The target is a DUF968 domain-containing protein from Pseudovibrio, and the sequence used here may be just one domain of it. The site is a mostly helical surface with a hydrophobic center and charged side chains around its rim. The binder is a 118-residue nanobody. All structures are models, and every effect on binding is a computed judgment of the modelled interface, with nothing measured.

Target sequence: MTFHQTDYSACMEAPRKDKKYLKWLHELPCVVTGREGEGVQAAHLRSGNLDYGKPQSGGQQKPDDYWCLPLWHEEHSKQHDMNEDAYWESQGIDPHALCCALRMVHPNTDRARVVIRRAREGRRK

Starting nanobody: EVQLQASGGGLVQPGGSLRLSCAASGITSSDVFTSWYRQAPGKQREVVATIVDVDEIRYQDSVEGRFTISRDMAKNTVYLQMNSLKPEDTAVYFCNALELGPRLTGYWGQGTQVTVSS

Co-folded model of the target and the binder:
Amino acid sequence: MTFHQTDYSACMEAPRKDKKYLKWLHELPCVVTGREGEGVQAAHLRSGNLDYGKPQSGGQQKPDDYWCLPLWHEEHSKQHDMNEDAYWESQGIDPHALCCALRMVHPNTDRARVVIRRAREGRRK
Amino acid sequence: EVQLQASGGGLVQPGGSLRLSCAASGITSSDVFTSWYRQAPGKQREVVATIVDVDEIRYQDSVEGRFTISRDMAKNTVYLQMNSLKPEDTAVYFCNALELGPRLTGYWGQGTQVTVSS
């Protein structure tokens, strides 16, 4: 799927790789559980959403680092091991919109915590 | 229901200026990120400028210094002033509102065409 290398448009015109952004995500709470600390991992999205400019990613292609969300290691394993759209639908979270919102506030950690808290508010319903 | 109406596109020469408007109705929350996106033919949609709150504005590197996003709270309208336009700015421009909360609901306006050509 060669179009993925030229179709990797982030919500921002940012580099395809950004180690500082990924490190920053490790400082945030898991978007699903709210847990913080060393167990938080940067979980890349493979699923696409063309409204936000994310094409579907194949197994051999890495998405831009801006298509990552902070997930606790157990949730990251679940997201990796099942159908990804089903995972996020089960959590009541639009993962592409949330990626965009986090990128928009980076590197403001306090603002990012608010974004995550608000996204988590209605999940149990 | 939320509706976004984008307008102000057109044909201009390189170096010209345009001002886009995005009028919103039906948004009831004050926790809204408002953005302009653009999509050139054959390319993926990309964010150009965002207002995350009254004093936090972000721009794509390629437009910083040339484009200015602003908001008129009384009219519930967001603007994108585009100066020093280049052919690579040619695209359909869309406004987006991300309403913070459960599901982080995003709303999209219809696009407005901007063409920069001599």

Residues are numbered sequentially along each chain, without an antibody numbering scheme. At the start, the binder's Phe33, Thr50, Val52 and Leu98 surround the target's Met104, while its Asp31 and Asp53 pair with the target's Arg118 and Arg111. Each round edits the baseline, meaning the best design so far.

## Round 1

Carrying R58K+P102S, the binder is predicted to interact with the target more strongly than the starting design does. In CDR2, Arg58 lay against the target's Met104 and hydrogen-bonded to the backbone of Met104, Val105 and His106. Lys58 keeps only the His106 bond.

In CDR3, Pro102 rested on the target's Glu121 and Gly122, whereas Ser102 makes a backbone-to-backbone hydrogen bond with Gly122. Replacing proline frees an amide and relaxes the loop, which may allow this. The binder's Glu56 also gains a salt bridge to the target's Arg111. Neither edit can be credited alone, and both enter the baseline.

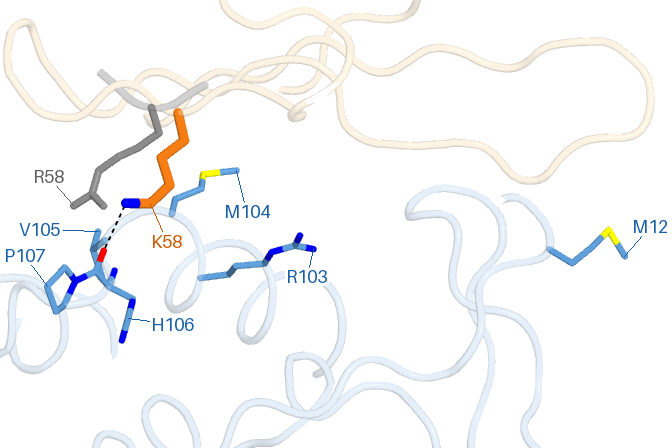
R58K near the target's Met104, Val105 and His106, with the old side chain in gray, the new one in orange and target residues in blue. Throughout, dashed lines are the polar contacts of just the one model drawn; only those that persist from model to model count as bonds in the text.

## Round 2

After T50I+K58L, predicted binding deteriorates sharply. Ile50 in CDR2 contacts the target's Met104, as threonine did. Leu58 lies against the target's Met104 and Val105 but cannot donate lysine's hydrogen bond to the His106 backbone. The pose shifts, and the binder's Phe33 and Val52 both lose Met104. Extra hydrophobic bulk here seems to disturb the existing fit, and the baseline stands.

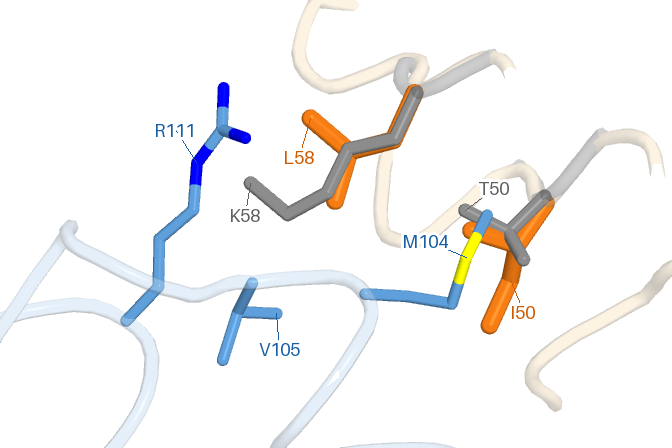
K58L and T50I beside the target's Met104, Val105 and Arg111, with the old binder laid onto the new pose.

## Round 3

S35W+K58G is modelled as a strongly affinity-reducing change. Ser35 in CDR1 only grazed the target's Met104, and the much larger Trp35 presses against it. Gly58 gives up the bond to the target's His106 and merely brushes Arg111. The binder adopts a different pose, which could reflect crowding by the indole, loss of the lysine, or both. Neither edit is kept.

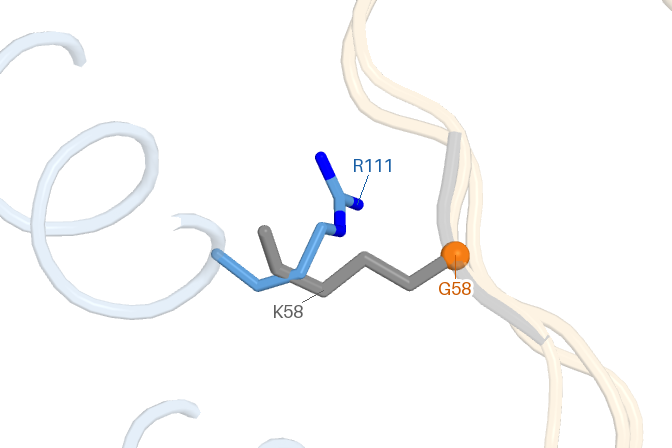
K58G and the target's Arg111, with the old binder laid onto the new pose.

## Round 4

After K58R+L98A, the binder is expected to bind far more loosely. Arg58 hydrogen-bonds to the target's backbone at Met104 and His106. In CDR3, Leu98 had reached the target's Tyr52, Cys100, Ala101 and Met104, but Ala98 holds no steady contact. The pose shifts, and CDR3 loses backbone bonds to the target's Arg118 and Gly122.

Arginine was already at position 58 in the starting design, so the missing leucine is the likelier cause. New polar contacts with the target's Asp51, Tyr52 and Asp94 do not compensate, and the baseline stays.

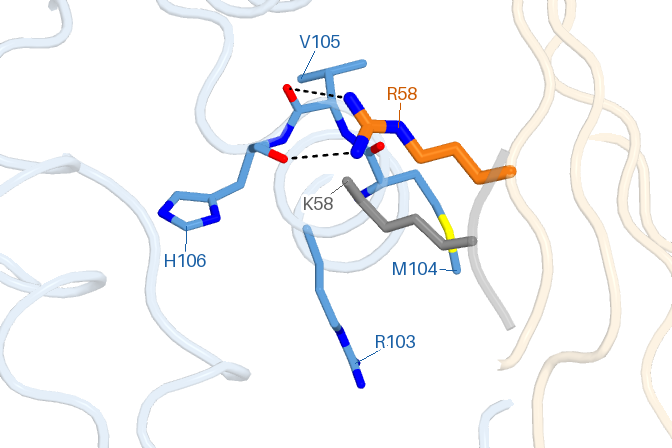
K58R beside the target's Arg103, Met104, Val105 and His106.

## Round 5

With F33V+L104Y, the computed interaction is much weaker than the baseline's. Phe33 in CDR1 spanned the target's Ala101, Met104, Val105 and Val115, while Val33 hardly reaches Met104. In CDR3, Tyr104 keeps leucine's contacts with the target's Leu98 and Ala119 but loses Ala97. The pose shifts, again breaking the backbone bonds to the target's Arg118 and Gly122. Removing a ring from the hydrophobic center probably costs the most, though tyrosine may also fit poorly. Both edits are dropped.

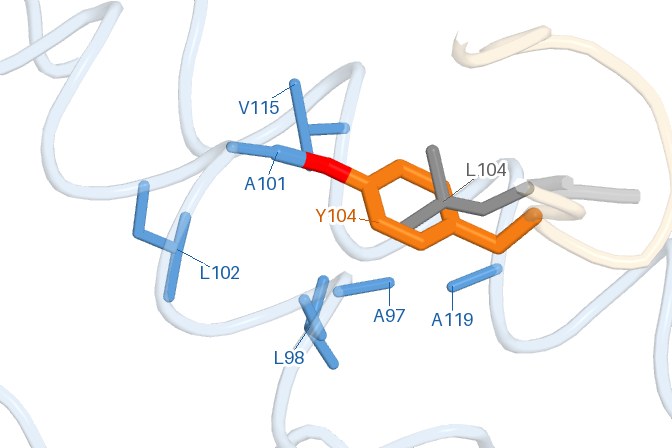
L104Y among the target's Ala97, Leu98, Ala101 and Ala119.

## Round 6

Modelled binding worsens after D53N+S102R. Asp53 in CDR2 formed a salt bridge with the target's Arg111, and neutral Asn53 has no lasting contact. Arg102 only skims the target's Gly122, without serine's backbone bond. As the pose moves, the binder's Val52 also loses Arg111. Less negative charge facing that arginine is a plausible cause, but the two edits are not separated. The baseline is unchanged.

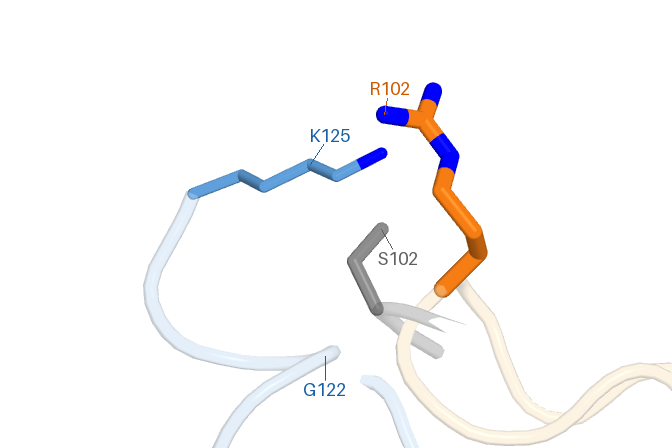
S102R near the target's Gly122 and Lys125.

## Round 7

E56D+R103G is predicted to enhance affinity. The shorter Asp56 keeps the salt bridge to the target's Arg111, and the neighboring Asp55 gains one, building an acidic cluster in CDR2. In CDR3, Arg103 had bonded to the backbone of the target's Gly92 and leaned on Gly122. Gly103 makes only glancing contact with Arg118, Ala119 and Gly122.

The binder's Leu104 now reaches the target's Ala101, although Ser102 loses its backbone bond. Better charge pairing could explain the gain, as could a more flexible loop with less positive charge near the target's arginines. Both edits join the baseline.

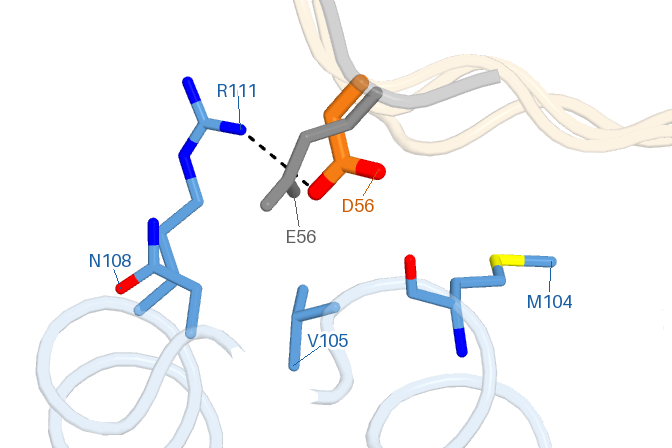
E56D beside the target's Val105, Asn108 and Arg111.

## Round 8

After T34M+L104I, the binder likely binds more tightly in the model. Thr34 in CDR1 had no steady contact, and Met34 only just reaches the target's Met104. Ile104 keeps the target's Ala119 and trades Leu98 and Ala101 for Ala97 and Arg118. Next to it, Gly103 gains a backbone-to-backbone bond with Arg118. The branched isoleucine may seat CDR3 better against this helix, though methionine could help indirectly. Both are carried forward.

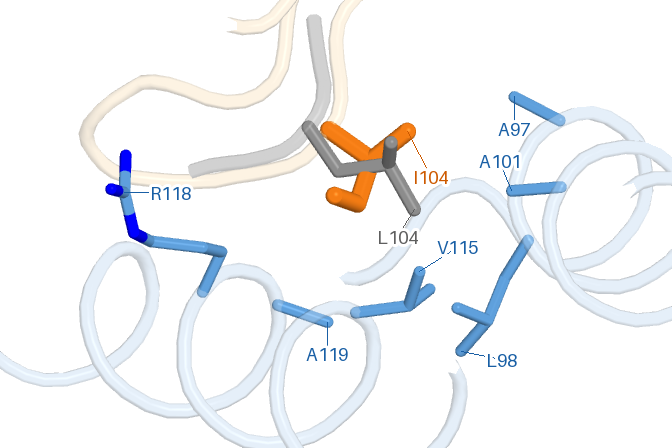
L104I among the target's Ala97, Leu98, Arg118 and Ala119.

## Round 9

Carrying D31Y+I104R, the binder forms a weaker predicted interaction than the baseline. Tyr31 in CDR1 exchanges the salt bridge with the target's Arg118 for contact with Val114, Val115 and Arg118. Arg104 leaves isoleucine's place among the target's Ala97, Arg118 and Ala119 and makes only faint contact with Asp94. The pose shifts, and the binder's Asp53 loses its bridge to Arg111. A long cationic side chain seems ill suited to a largely nonpolar patch bordered by arginine. Neither edit is retained.

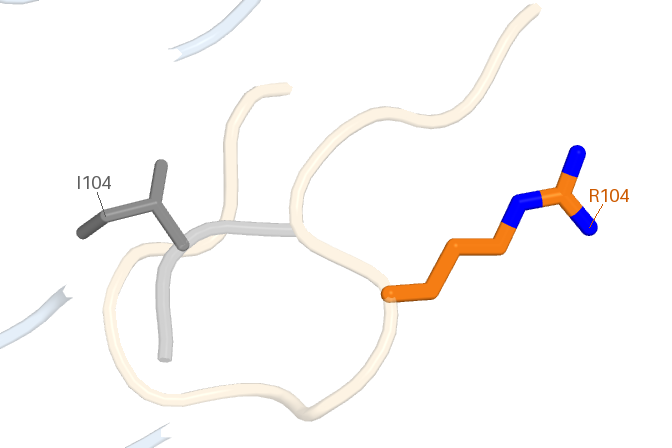
I104R with the old binder laid onto the new pose, where no target residue is close enough to be drawn.

## Round 10

Computed binding remains comparable after I51L+S102R. Ile51 in CDR2 was marginal to the target's Met104, and Leu51 has no steady contact. Arg102 turns serine's light touches into backbone bonds with the target's Arg118 and Glu121 and closer contact with Gly122. However, the binder's Gly103 and Ile104 lose their hold on Arg118, so the loop appears to swap one set of contacts for another.

Arginine at 102 is tolerated here, which points toward D53N as the problem in round 6, although the surrounding loop has since changed. The baseline stays.

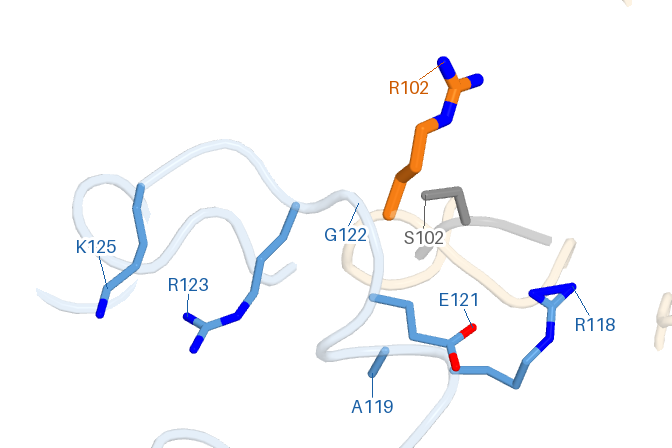
S102R beside the target's Arg118, Glu121 and Gly122.

## Round 11

S29P+L100V is modelled as affinity-neutral. Ser29 in CDR1 only brushed the target's Arg118, and Pro29 makes no regular contact. In CDR3, Val100 keeps the target's Val115 and rests against Arg118 in place of leucine's backbone bond. The binder's Asp31 also loses its salt bridge to Arg118, while its Leu98 gains the target's Ala97 and Met104. These polar contacts therefore seem replaceable, but with no net gain the edits are not adopted.

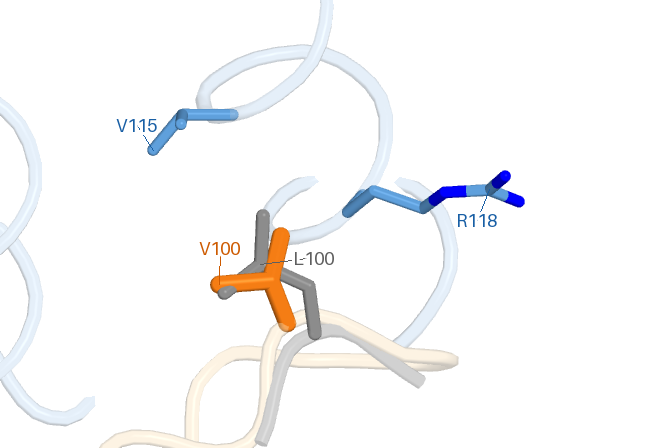
L100V next to the target's Val115 and Arg118.

## Round 12

After D53E+L98I, the binder is expected to bind about as before. Glu53 lies against the target's Arg111 without aspartate's salt bridge. It does preserve the negative charge, unlike asparagine, and the baseline now has two other aspartates paired with that arginine. Ile98 keeps the target's Cys100 and Ala101 and exchanges Tyr52 for Met104, suggesting that an aliphatic side chain of leucine's size suffices. The baseline is retained.

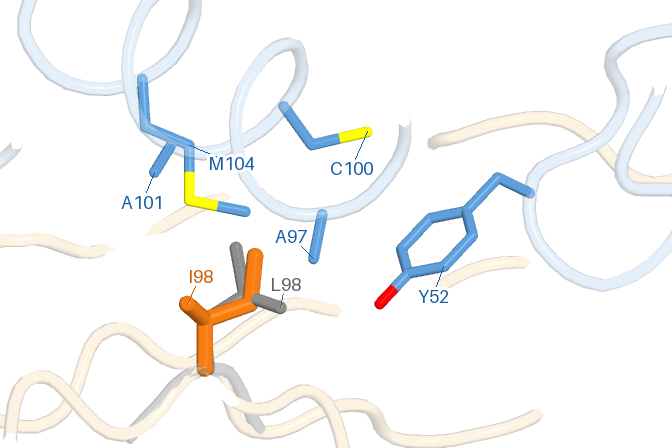
L98I among the target's Tyr52, Cys100, Ala101 and Met104.

## Round 13

With D56Y+L98Y, the predicted interaction is far weaker than the baseline's. Tyr56 gives up the salt bridge to the target's Arg111, instead bonding to the backbone of Val105 and His106 and lying along Val105, Asn108 and Arg111. Tyr98 contacts the target's Tyr52, Ala97, Cys100 and Met104 but loses Ala101.

The pose shifts, bringing the binder's framework against the target's Cys11, Met12 and Glu13, while its Tyr37 and Arg45 lose their packing against the target's Tyr52 and Asp51. The rings may gain contacts by pushing the binder out of position. Both edits are discarded.

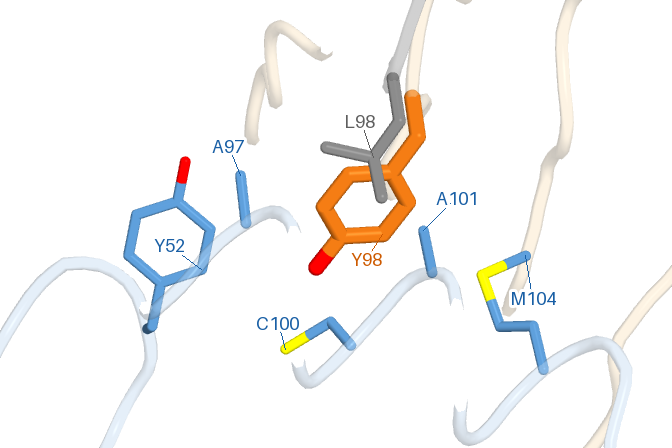
L98Y among the target's Tyr52, Ala97, Cys100 and Met104.

## Round 14

Predicted binding falls steeply after K58M+G101Q. Met58 touches the target's Met104 but cannot make lysine's hydrogen bonds to the backbone of Met104 and His106. The binder's Val52 also loses the target's Met104 and Val105. Gln101 in CDR3, like glycine, stays at the fringe of the target's Arg118 and Glu121.

Glutamine could restrict the loop, but leucine, glycine and methionine at 58 have each accompanied a large predicted loss, which implicates the missing hydrogen-bond donor. The baseline holds.

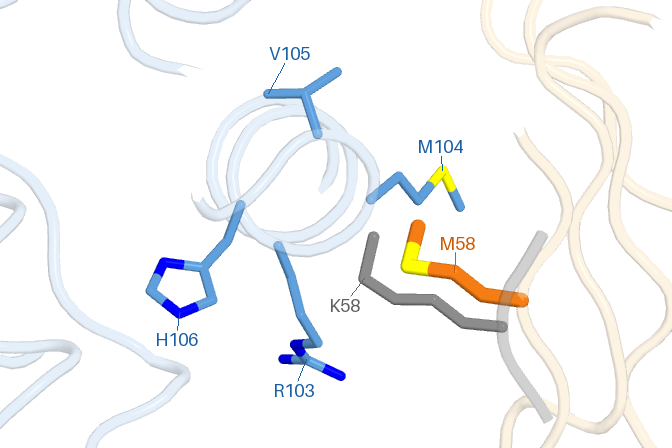
K58M beside the target's Arg103, Met104, Val105 and His106.

## Round 15

L98F+G106T is computed to reduce affinity greatly. Phe98 keeps leucine's contacts with the target's Tyr52, Cys100 and Ala101 and adds Ala97 and Met104. Thr106 in CDR3 hydrogen-bonds to the target's Tyr52, which glycine only grazed. The one loss is between the binder's Phe33 and the target's Ala101, so the contacts do not explain a drop this large. Crowding at 98 would agree with the tyrosine result, though losing glycine's flexibility may also matter. Neither edit is kept.

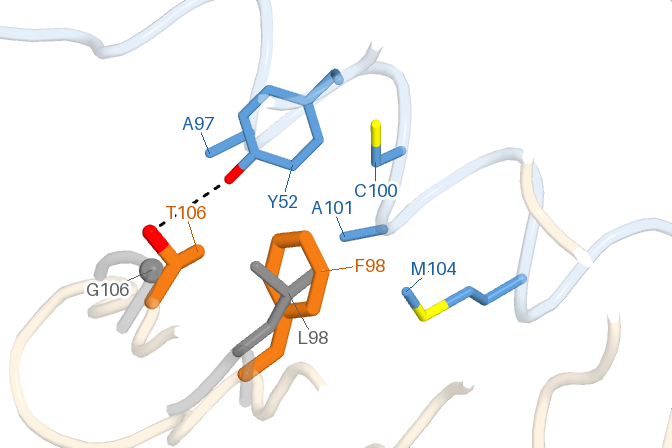
L98F and G106T near the target's Tyr52, Ala97, Cys100, Ala101 and Met104.

## What the predictions favor

The best design is the baseline from round 8, carrying T34M+E56D+R58K+P102S+R103G+L104I. It is predicted to bind far better than the starting nanobody, with a confidently modelled interface.

Final sequence: EVQLQASGGGLVQPGGSLRLSCAASGITSSDVFMSWYRQAPGKQREVVATIVDVDDIKYQDSVEGRFTISRDMAKNTVYLQMNSLKPEDTAVYFCNALELGSGITGYWGQGTQVTVSS

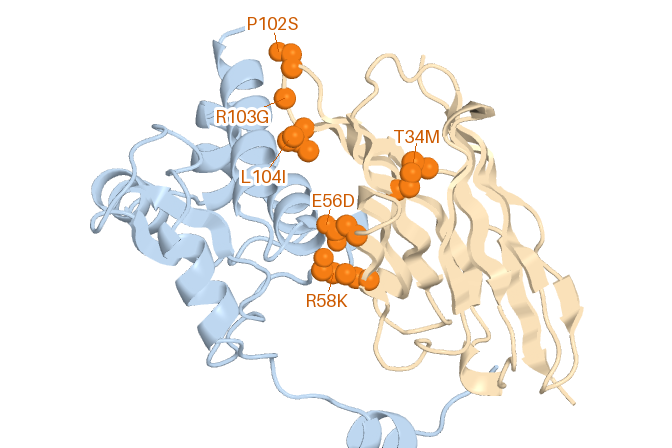
The final complex, with the target in pale blue, the binder in pale orange and the side chains that differ from the start as orange spheres.

Because every round paired two edits, preferences at single positions are inferences. The predictions favor a closely fitted hydrophobic core over the target's Ala101, Met104 and Val105, built from the binder's Phe33, Thr50, Val52 and a leucine or isoleucine at 98. On one flank, the framework residues Tyr37, Arg45 and Trp108 cover the target's Asp51 and Tyr52.

In CDR2, they favor a donor at 58, preferably lysine, for the target's backbone around His106, and acidic residues at 53, 55 and 56 facing its Arg111. In CDR3, they favor leucine or valine at 100, a flexible Gly103 and an aliphatic Ile104 against the target's helix around Arg118. Binder positions 29, 51 and 102 appear more forgiving.

The models argue against shrinking the binder's Phe33 or Leu98, placing a ring at 98, putting tyrosine or arginine at 104, removing the donor at 58, or neutralizing the acidic cluster. Added bulk near the target's Met104 also warrants caution, since it often creates contacts while displacing the ones that seem to hold the pose.